Designing a nanobody against a Nitrosopumilales DNA methyltransferase

The target is the site-specific DNA-methyltransferase (adenine-specific) from Nitrosopumilales.

Target sequence: MEITPEDTNELENLLTIATDQIPRYFNLINSAKQDWQIKDINEFVFGMVFEKYIHDSGQYLSNKIIDNNQPNTIESKMESYNAGIDVFTNKVPEIKRTIQEASL

Starting nanobody, numbered sequentially rather than by an antibody scheme: QLQLQESGPGLVKPSETLSLTCTVSGGSVSGTRVKQGWIRQPPGKGLEWIGHILGGVATFYNPSLENRVTISVDTSKNQFSLKLSSVTAADTAVYYCARKEIGILSGESRVYRGQGTLVTVSS

Co-folded model of the target and the binder:
């Protein structure tokens, strides 16, 4: 499956949506930090952002395969995953900065 | 232009609760990446961070104050507020409300601060 510039823009929008959840994630986890012995709550929240994003981007790209009437092969699934991961990886420094600024 | 304005009593009796509000104008008190909170400067001393509320939901407080401090948001009045219980003369300070709009991914953060209001704790 070929990833278009429009697809990249939507994947970046889904990442913005995931980072918009950061205050909610802190609210959910702050009370559990001690009981769960979370050593680094910021890294825990980073994982929550990643999981939200990878779920939403996977759903978007799966729907695109269906809408384009394309085969749902192992290769097309791997291309979708790699496209989603590339967008996320490119933004990791900014995501971590956003989390640190939110908690400070 | 977004502006912050502190309001509340300038004089509070010892043992009572100090209560201040910060009115947000030219923008919304709501926002997912907005942290809003309070700092203070006692006479002749440096700035002391009191705490903030992130996205209207997650609170972060200075550990030295945390059992006396509550920060909250009132979206219907477009305000956020500070309550500091059991005040003493040591709580006399200029109190500032502050807001930070944390930049989205590659964006720049924006910082706002009120002009400050003196609160004196005295009989």
């Amino acid at each position: 499956m070929e990833i278009t510039p429009e697809d990249t823009n939507e994947l970046e929008n889904l990442l913005t949506i995931a980072t918009d959840q950061i205050p909610r994630y802190f609210n959910l986890i702050n009370s559990a930090k001690q009981d769960w012995q979370i050593k680094d709550i910021n890294e825990f929240v980073f994982g929550m952002v990643f999981e939200k994003y990878i779920h939403d981007s996977g759903q978007y790209l799966s729907n695109k395969i269906i809408d384009n009437n394309q085969p749902n092969t192992i290769e097309s699934k791997m291309e979708s995953y790699n496209a989603g991961i590339d967008v996320f990886t490119n933004k990791v420094p900014e995501i971590k900065r956003t989390i640190q600024e939110a908690s400070l | 232009q977004l502006q912050l304005q502190e309001s509340g009593p300038g004089l509070v009796k010892p043992s009572e609760t100090l209560s201040l509000t910060c009115t947000v104008s030219g923008g919304s008190v709501s926002g997912t990446r907005v942290k809003q909170g309070w700092i203070r400067q006692p006479p002749g001393k440096g700035l002391e961070w009191i705490g903030h509320i992130l996205g209207g939901v997650a609170t972060f407080y200075n550990p030295s104050l945390e059992n006396r401090v509550t920060i909250s948001v009132d979206t219907s009045k477009n305000q956020f507020s500070l309550k500091l219980s059991s005040v003493t003369a040591a709580d006399t300070a200029v109190y500032y409300c502050a807001r930070k709009e944390i930049g989205i991914l590659s964006g720049e953060s924006r910082v706002y601060r009120g002009q400050g209001t003196l609160v004196t704790v005295s009989s």

Every structure and binding effect described here is predicted; nothing has been measured.

1. Q: In the binder, CDR1 Thr32 grazes target Asp20 and Pro23. In CDR2, Leu54 rests on target Pro23 and Ala102, and Phe60 on target Phe26 and Ser103. What do T32S, L54V and F60T do together? A: Predicted binding is weaker, and the starting design remains the incumbent. The variant cannot be placed reliably on the target. All three side chains shrink, so lost nonpolar contact is a plausible cause, though no single edit can be blamed.

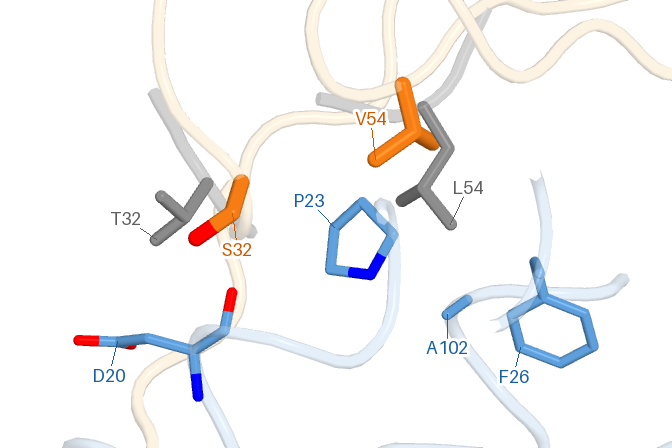
T32S and L54V are overlaid on the earlier pose, with old side chains gray, new ones orange, and target Asp20, Pro23, Phe26 and Ala102 blue. In every panel, a dashed line is a polar contact in that particular model; the text follows the consensus of the predictions, so the two can differ.

2. Q: Binder Gly55 in CDR2 brushes target Pro23. In CDR3, Ile102 lies against target Thr98, Glu101 and Ala102, while the Leu105 backbone hydrogen-bonds to target Arg97. How do G55L, I102L and L105F fare? A: The variant underperforms in silico and is dropped. No dependable binding geometry emerges; added bulk or altered branching may disturb the fit.

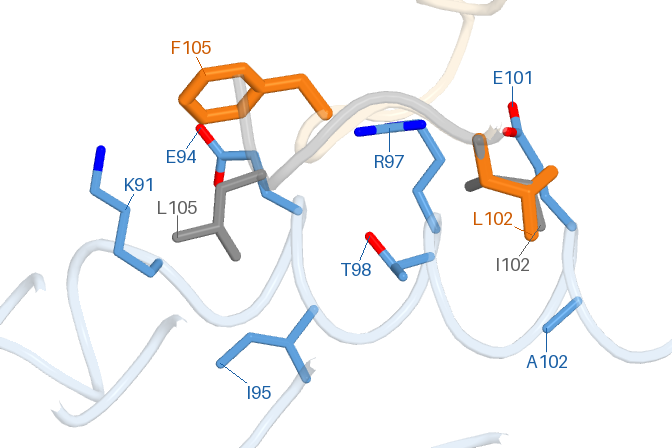
L105F and I102L are overlaid on the earlier pose near target Ile95, Arg97, Thr98, Glu101 and Ala102.

3. Q: Binder Ile104 in CDR3 makes only glancing contact with target Arg97. What follows from I104P? A: The score is essentially unchanged, and the incumbent stays. The proline has no persistent target contact, although binder Leu105 now reaches target Thr19 and Ile95. Proline may reshape the loop without a net benefit here.

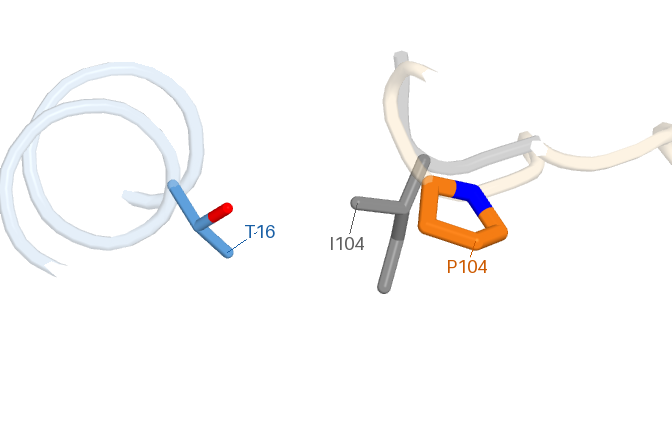
I104P is shown with target Thr16.

4. Q: Binder Arg33 in CDR1 forms a salt bridge with target Asp20. What is the effect of R33F? A: Predicted binding is stronger, and this variant becomes the incumbent. The ring nestles against target Thr19, Asp20, Ile22, Pro23 and Thr98, and binder Thr32 settles onto target Pro23. Covering the nonpolar surface where these helices meet is probably worth more than a charge pair that competes with water.

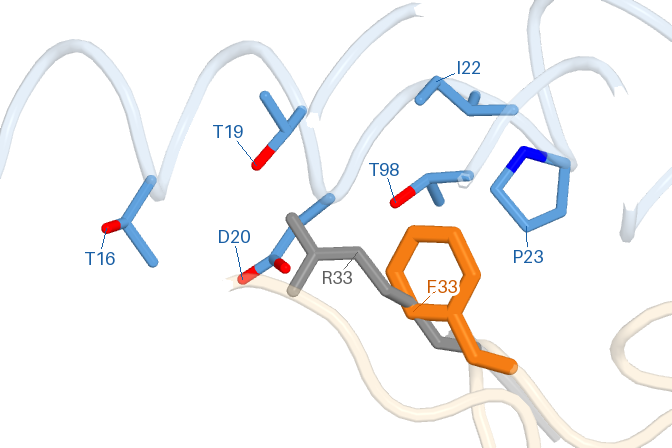
R33F is shown among target Thr19, Asp20, Ile22, Pro23 and Thr98.

5. Q: Binder Ala58 in CDR2 sits against target Phe26 and Asn27. How does A58K compare with the incumbent? A: It is far inferior by the score and is discarded. Its placement on the target is uncertain. A site that suits a methyl group probably has little room for a long, charged side chain.

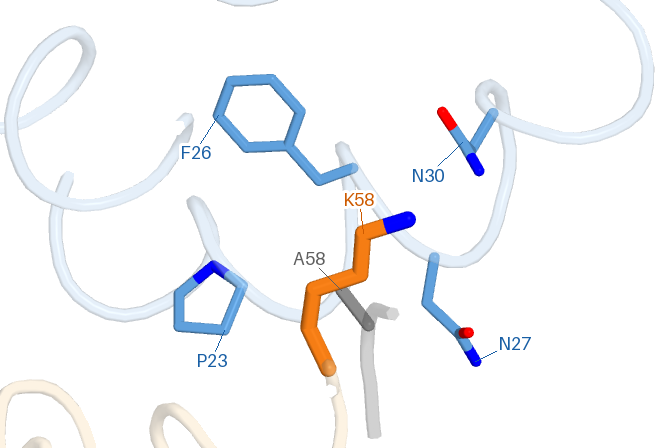
A58K is shown beside target Pro23, Phe26, Asn27 and Asn30.

6. Q: Binder Val57 in CDR2 contacts target Pro23 and Asn27, and binder Ile104 now leans on target Thr98. What happens with V57I and I104P? A: The pair outperforms the incumbent in silico, and both edits carry forward. Binder Ile57 keeps the valine's contacts and adds target Arg24, while the proline only skims target Thr19, Asp20 and Thr98. Binder Leu105 gains contact with target Thr19 and Ile95, plus a backbone hydrogen bond to target Thr98. Isoleucine's longer reach may help, but so may the proline, since its neutral result in round 3 came before R33F.

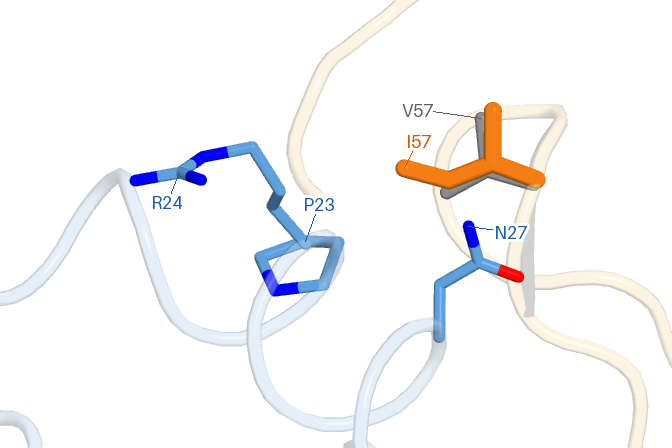
V57I is shown with target Pro23, Arg24 and Asn27.

7. Q: Binder His52 in CDR2 hydrogen-bonds to the backbone of target Ala102 and touches the target's last residue, Leu104. What does H52I do? A: Predicted binding is much weaker, so histidine stays. No convincing complex is obtained. Isoleucine's side chain cannot hydrogen-bond, which likely leaves the target backbone without a partner.

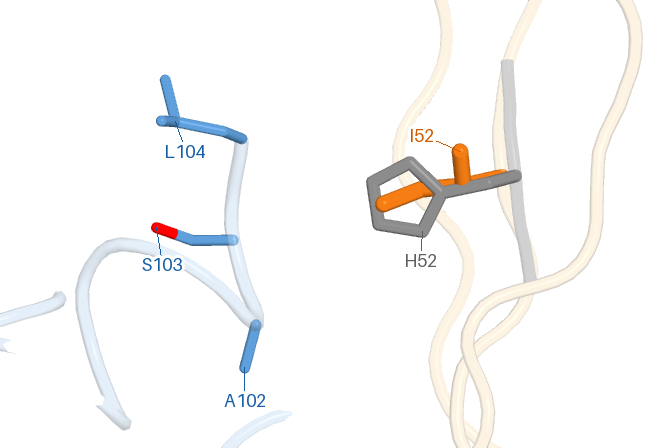
H52I is overlaid on the earlier pose near target Ala102, Ser103 and Leu104.

8. Q: Binder Phe33 covers target Thr19, Asp20, Ile22, Pro23 and Thr98. What comes of F33R? A: The reversion is inferior by the score and is not kept. Arginine restores the salt bridge to target Asp20 and hydrogen-bonds to target Thr19. Binder Ser109 gains a hydrogen bond to target Glu101, and binder Leu105 reaches target Leu15 but loses its bond to target Thr98. Binder Thr32 slips off target Pro23. As in round 4, the ring's broad coverage seems to outweigh polar bonds.

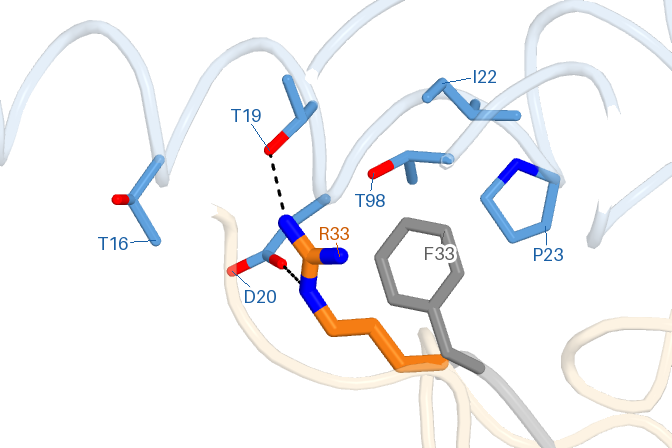
F33R is shown among target Thr19, Asp20, Ile22, Pro23 and Thr98.

9. Q: Binder Phe33 occupies the patch around target Ile22, and binder Phe60 meets target Phe26 and Ser103. Binder Leu105 touches target Thr19, Glu94 and Ile95, with its backbone bonded to target Thr98. How do F33S, F60Y and L105F perform? A: They underperform by a wide margin in silico and are dropped. The variant has no trustworthy bound arrangement. Losing the Phe33 ring is a reasonable suspect, but the added hydroxyl at 60 or bulk at 105 could also contribute.

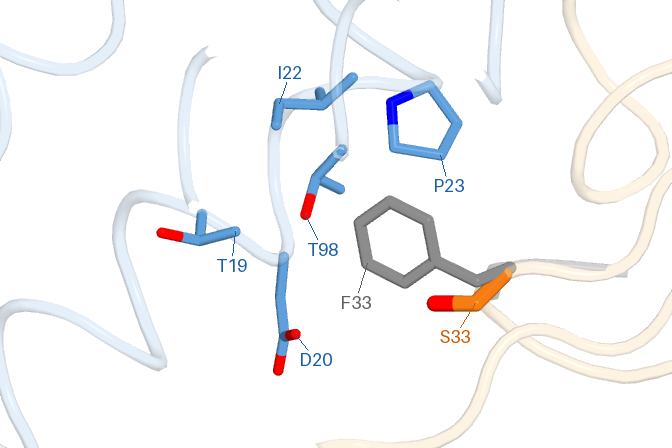
F33S is overlaid on the earlier pose near target Thr19, Asp20, Ile22, Pro23 and Thr98.

10. Q: Binder Gln36 in CDR1 and binder Glu101 in CDR3 make no lasting target contact, and CDR3 Ser106 just reaches target Arg97. What results from Q36L, E101D and S106G? A: This variant is superior by the score and becomes the incumbent. The new leucine and aspartate also lack steady contacts, and the glycine grazes target Glu94 and Arg97. Binder Leu105 adds contact with target Thr16, and binder Ser109 hydrogen-bonds to target Glu101. The benefit may come indirectly through loop shape, and it cannot be assigned to one edit.

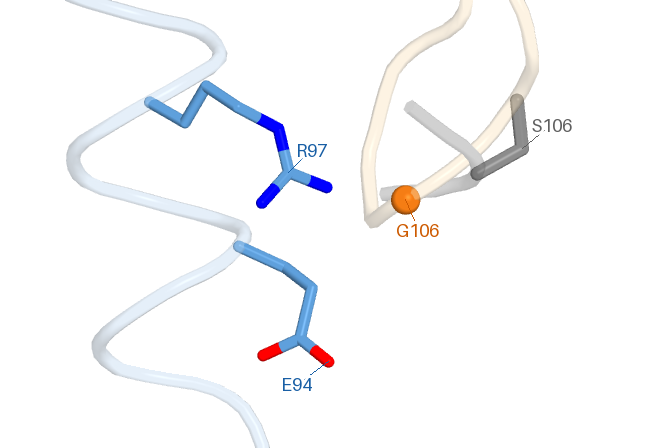
S106G is shown with target Glu94 and Arg97.

11. Q: Binder Ile102 rests on target Glu101 and Ala102, while binder Pro104 lightly touches target Thr19 and Thr98. What do I102V and P104L change? A: Predicted binding is weaker, and the incumbent holds. The valine keeps only target Glu101, and the leucine merely brushes target Asp20 and Thr98. Binder Phe33 gains target Ala102, but binder His52 loses target Ser103 and binder Leu105 loses target Thr16. A shorter side chain, a looser loop or both could be responsible.

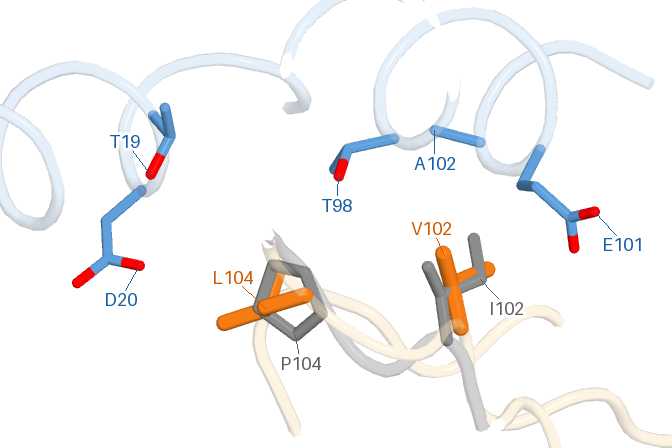
I102V and P104L are shown with target Thr19, Asp20, Thr98, Glu101 and Ala102.

12. Q: Binder Phe33 and Phe60 cover the patches around target Ile22 and Phe26, respectively, and CDR3 Ser109 hydrogen-bonds to target Glu101. Where do F33P, F60L and S109K leave the design? A: It is far inferior by the score, and none of the edits is kept. The model finds no reliable way to seat it. Removing two aromatic rings and a hydrogen-bonding hydroxyl plausibly strips away too much, though their shares are unknown.

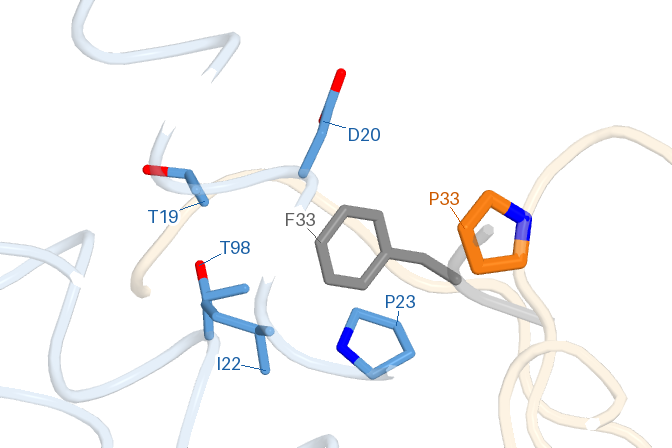
F33P is overlaid on the earlier pose near target Thr19, Asp20, Ile22, Pro23 and Thr98.

13. Q: Binder Pro104 has only marginal contact with target Thr19 and Thr98. What does P104Q do on its own? A: It underperforms in silico, so proline stays. Glutamine skims target Thr16 and Asp20. Binder Phe33 and Leu105 both lose target Thr19, and the latter also loses target Ile95. Proline's restricted backbone probably helps position the neighboring leucine, consistent with the contacts gained in rounds 3 and 6.

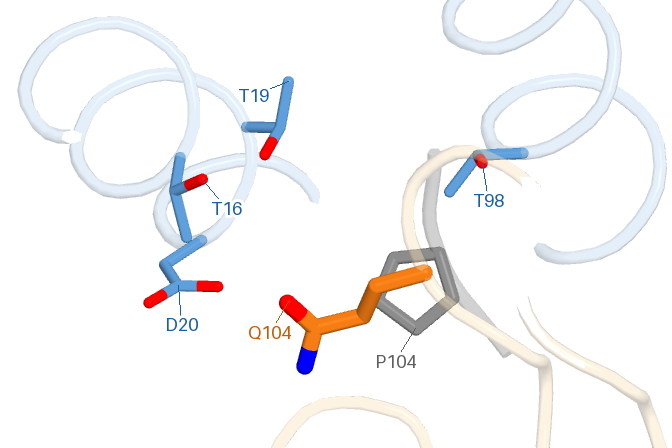
P104Q is shown with target Thr16, Thr19, Asp20 and Thr98.

14. Q: Binder Gly55 in CDR2 lies just within reach of target Pro23. How does G55H fare? A: Predicted binding is far weaker, and glycine is retained. With no well-defined complex, contacts cannot explain the loss. The loop may need glycine's unusual backbone angles, or may lack space for a side chain.

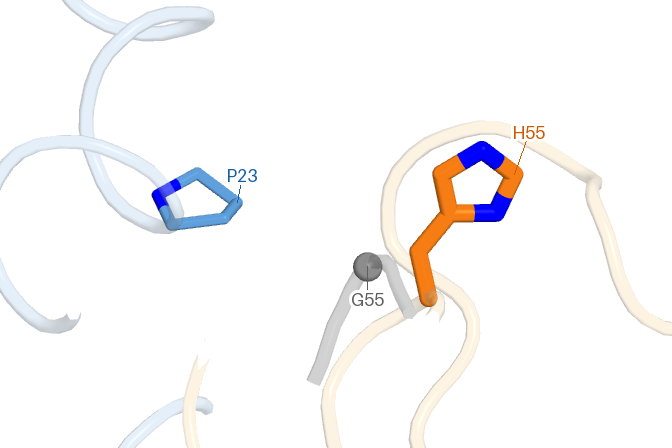
G55H is overlaid on the earlier pose beside target Pro23.

15. Q: Binder Thr32 lies against target Asp20 and Pro23, and binder Ile102 against target Glu101 and Ala102. What is the result of T32Y with I102L? A: The pair is markedly inferior by the score and is set aside. The tyrosine keeps only target Asp20, while the leucine keeps both partners. Binder Lys35 loses contact with target Ala102, and binder Leu105 with target Thr16. The new shapes may shift the binder, but these modest changes do not fully explain so large a drop.

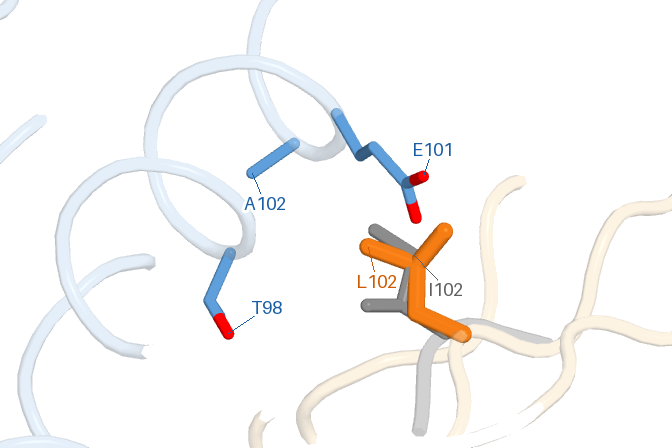
I102L is shown with target Thr98, Glu101 and Ala102.

16. Q: Binder Leu54 in CDR2 spans target Pro23 and Ala102. What happens with L54D? A: The variant underperforms severely in silico, and leucine stays. Its bound position is unresolved. Placing a carboxylate between two nonpolar residues would likely cost both hydration and hydrophobic contact.

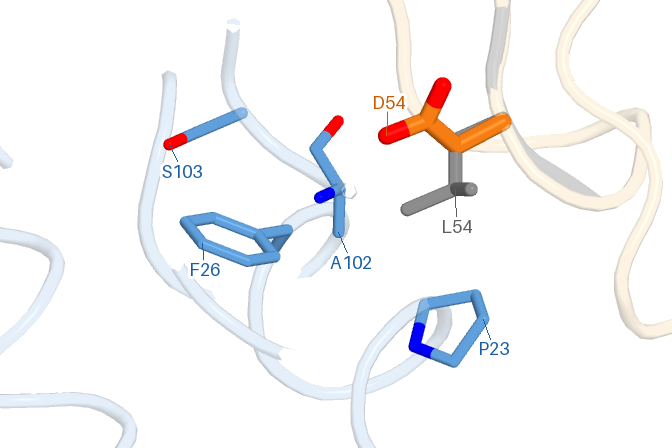
L54D is overlaid on the earlier pose near target Pro23, Phe26, Ala102 and Ser103.

The best design overall is the incumbent from round 10, carrying R33F, Q36L, V57I, E101D, I104P and S106G. Its predicted binding is far stronger than the starting design's, and its interface is modelled with moderate confidence.

Final sequence: QLQLQESGPGLVKPSETLSLTCTVSGGSVSGTFVKLGWIRQPPGKGLEWIGHILGGIATFYNPSLENRVTISVDTSKNQFSLKLSSVTAADTAVYYCARKDIGPLGGESRVYRGQGTLVTVSS

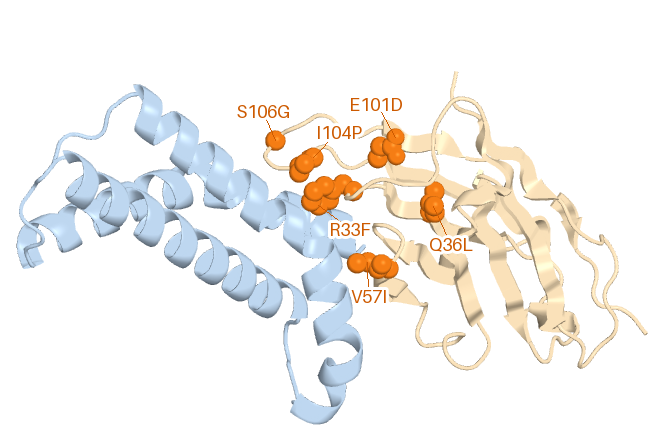
The final complex is shown with the target pale blue, the binder pale orange and side chains that differ from the start as orange spheres.

The predictions favor a binder that covers the target's helices with close-fitting nonpolar side chains. The clearest case is binder Phe33, which beats arginine on the patch around target Ile22, Pro23 and Thr98. In CDR2, Leu54, Ile57, a small Ala58 and Phe60 cover target Pro23, Phe26 and Asn27. In CDR3, Ile102 meets target Glu101 and Ala102, and Leu105, apparently positioned by Pro104, meets target Thr16, Thr19 and Ile95.

At the target's C-terminal end, the predictions favor polar partners. Binder His52 and Lys35 hydrogen-bond to the backbone there, while binder Lys100 forms a salt bridge and Ser109 a hydrogen bond with target Glu101. Of these, only His52 is tested alone.

In the binder, the predictions argue against aspartate at 54 or lysine at 58, bulk at Gly55, a nonpolar replacement for His52, and giving up Phe33 or Pro104. Changes at Thr32, Phe60, Ile102 and Leu105 also call for caution, although they are tried only in combination.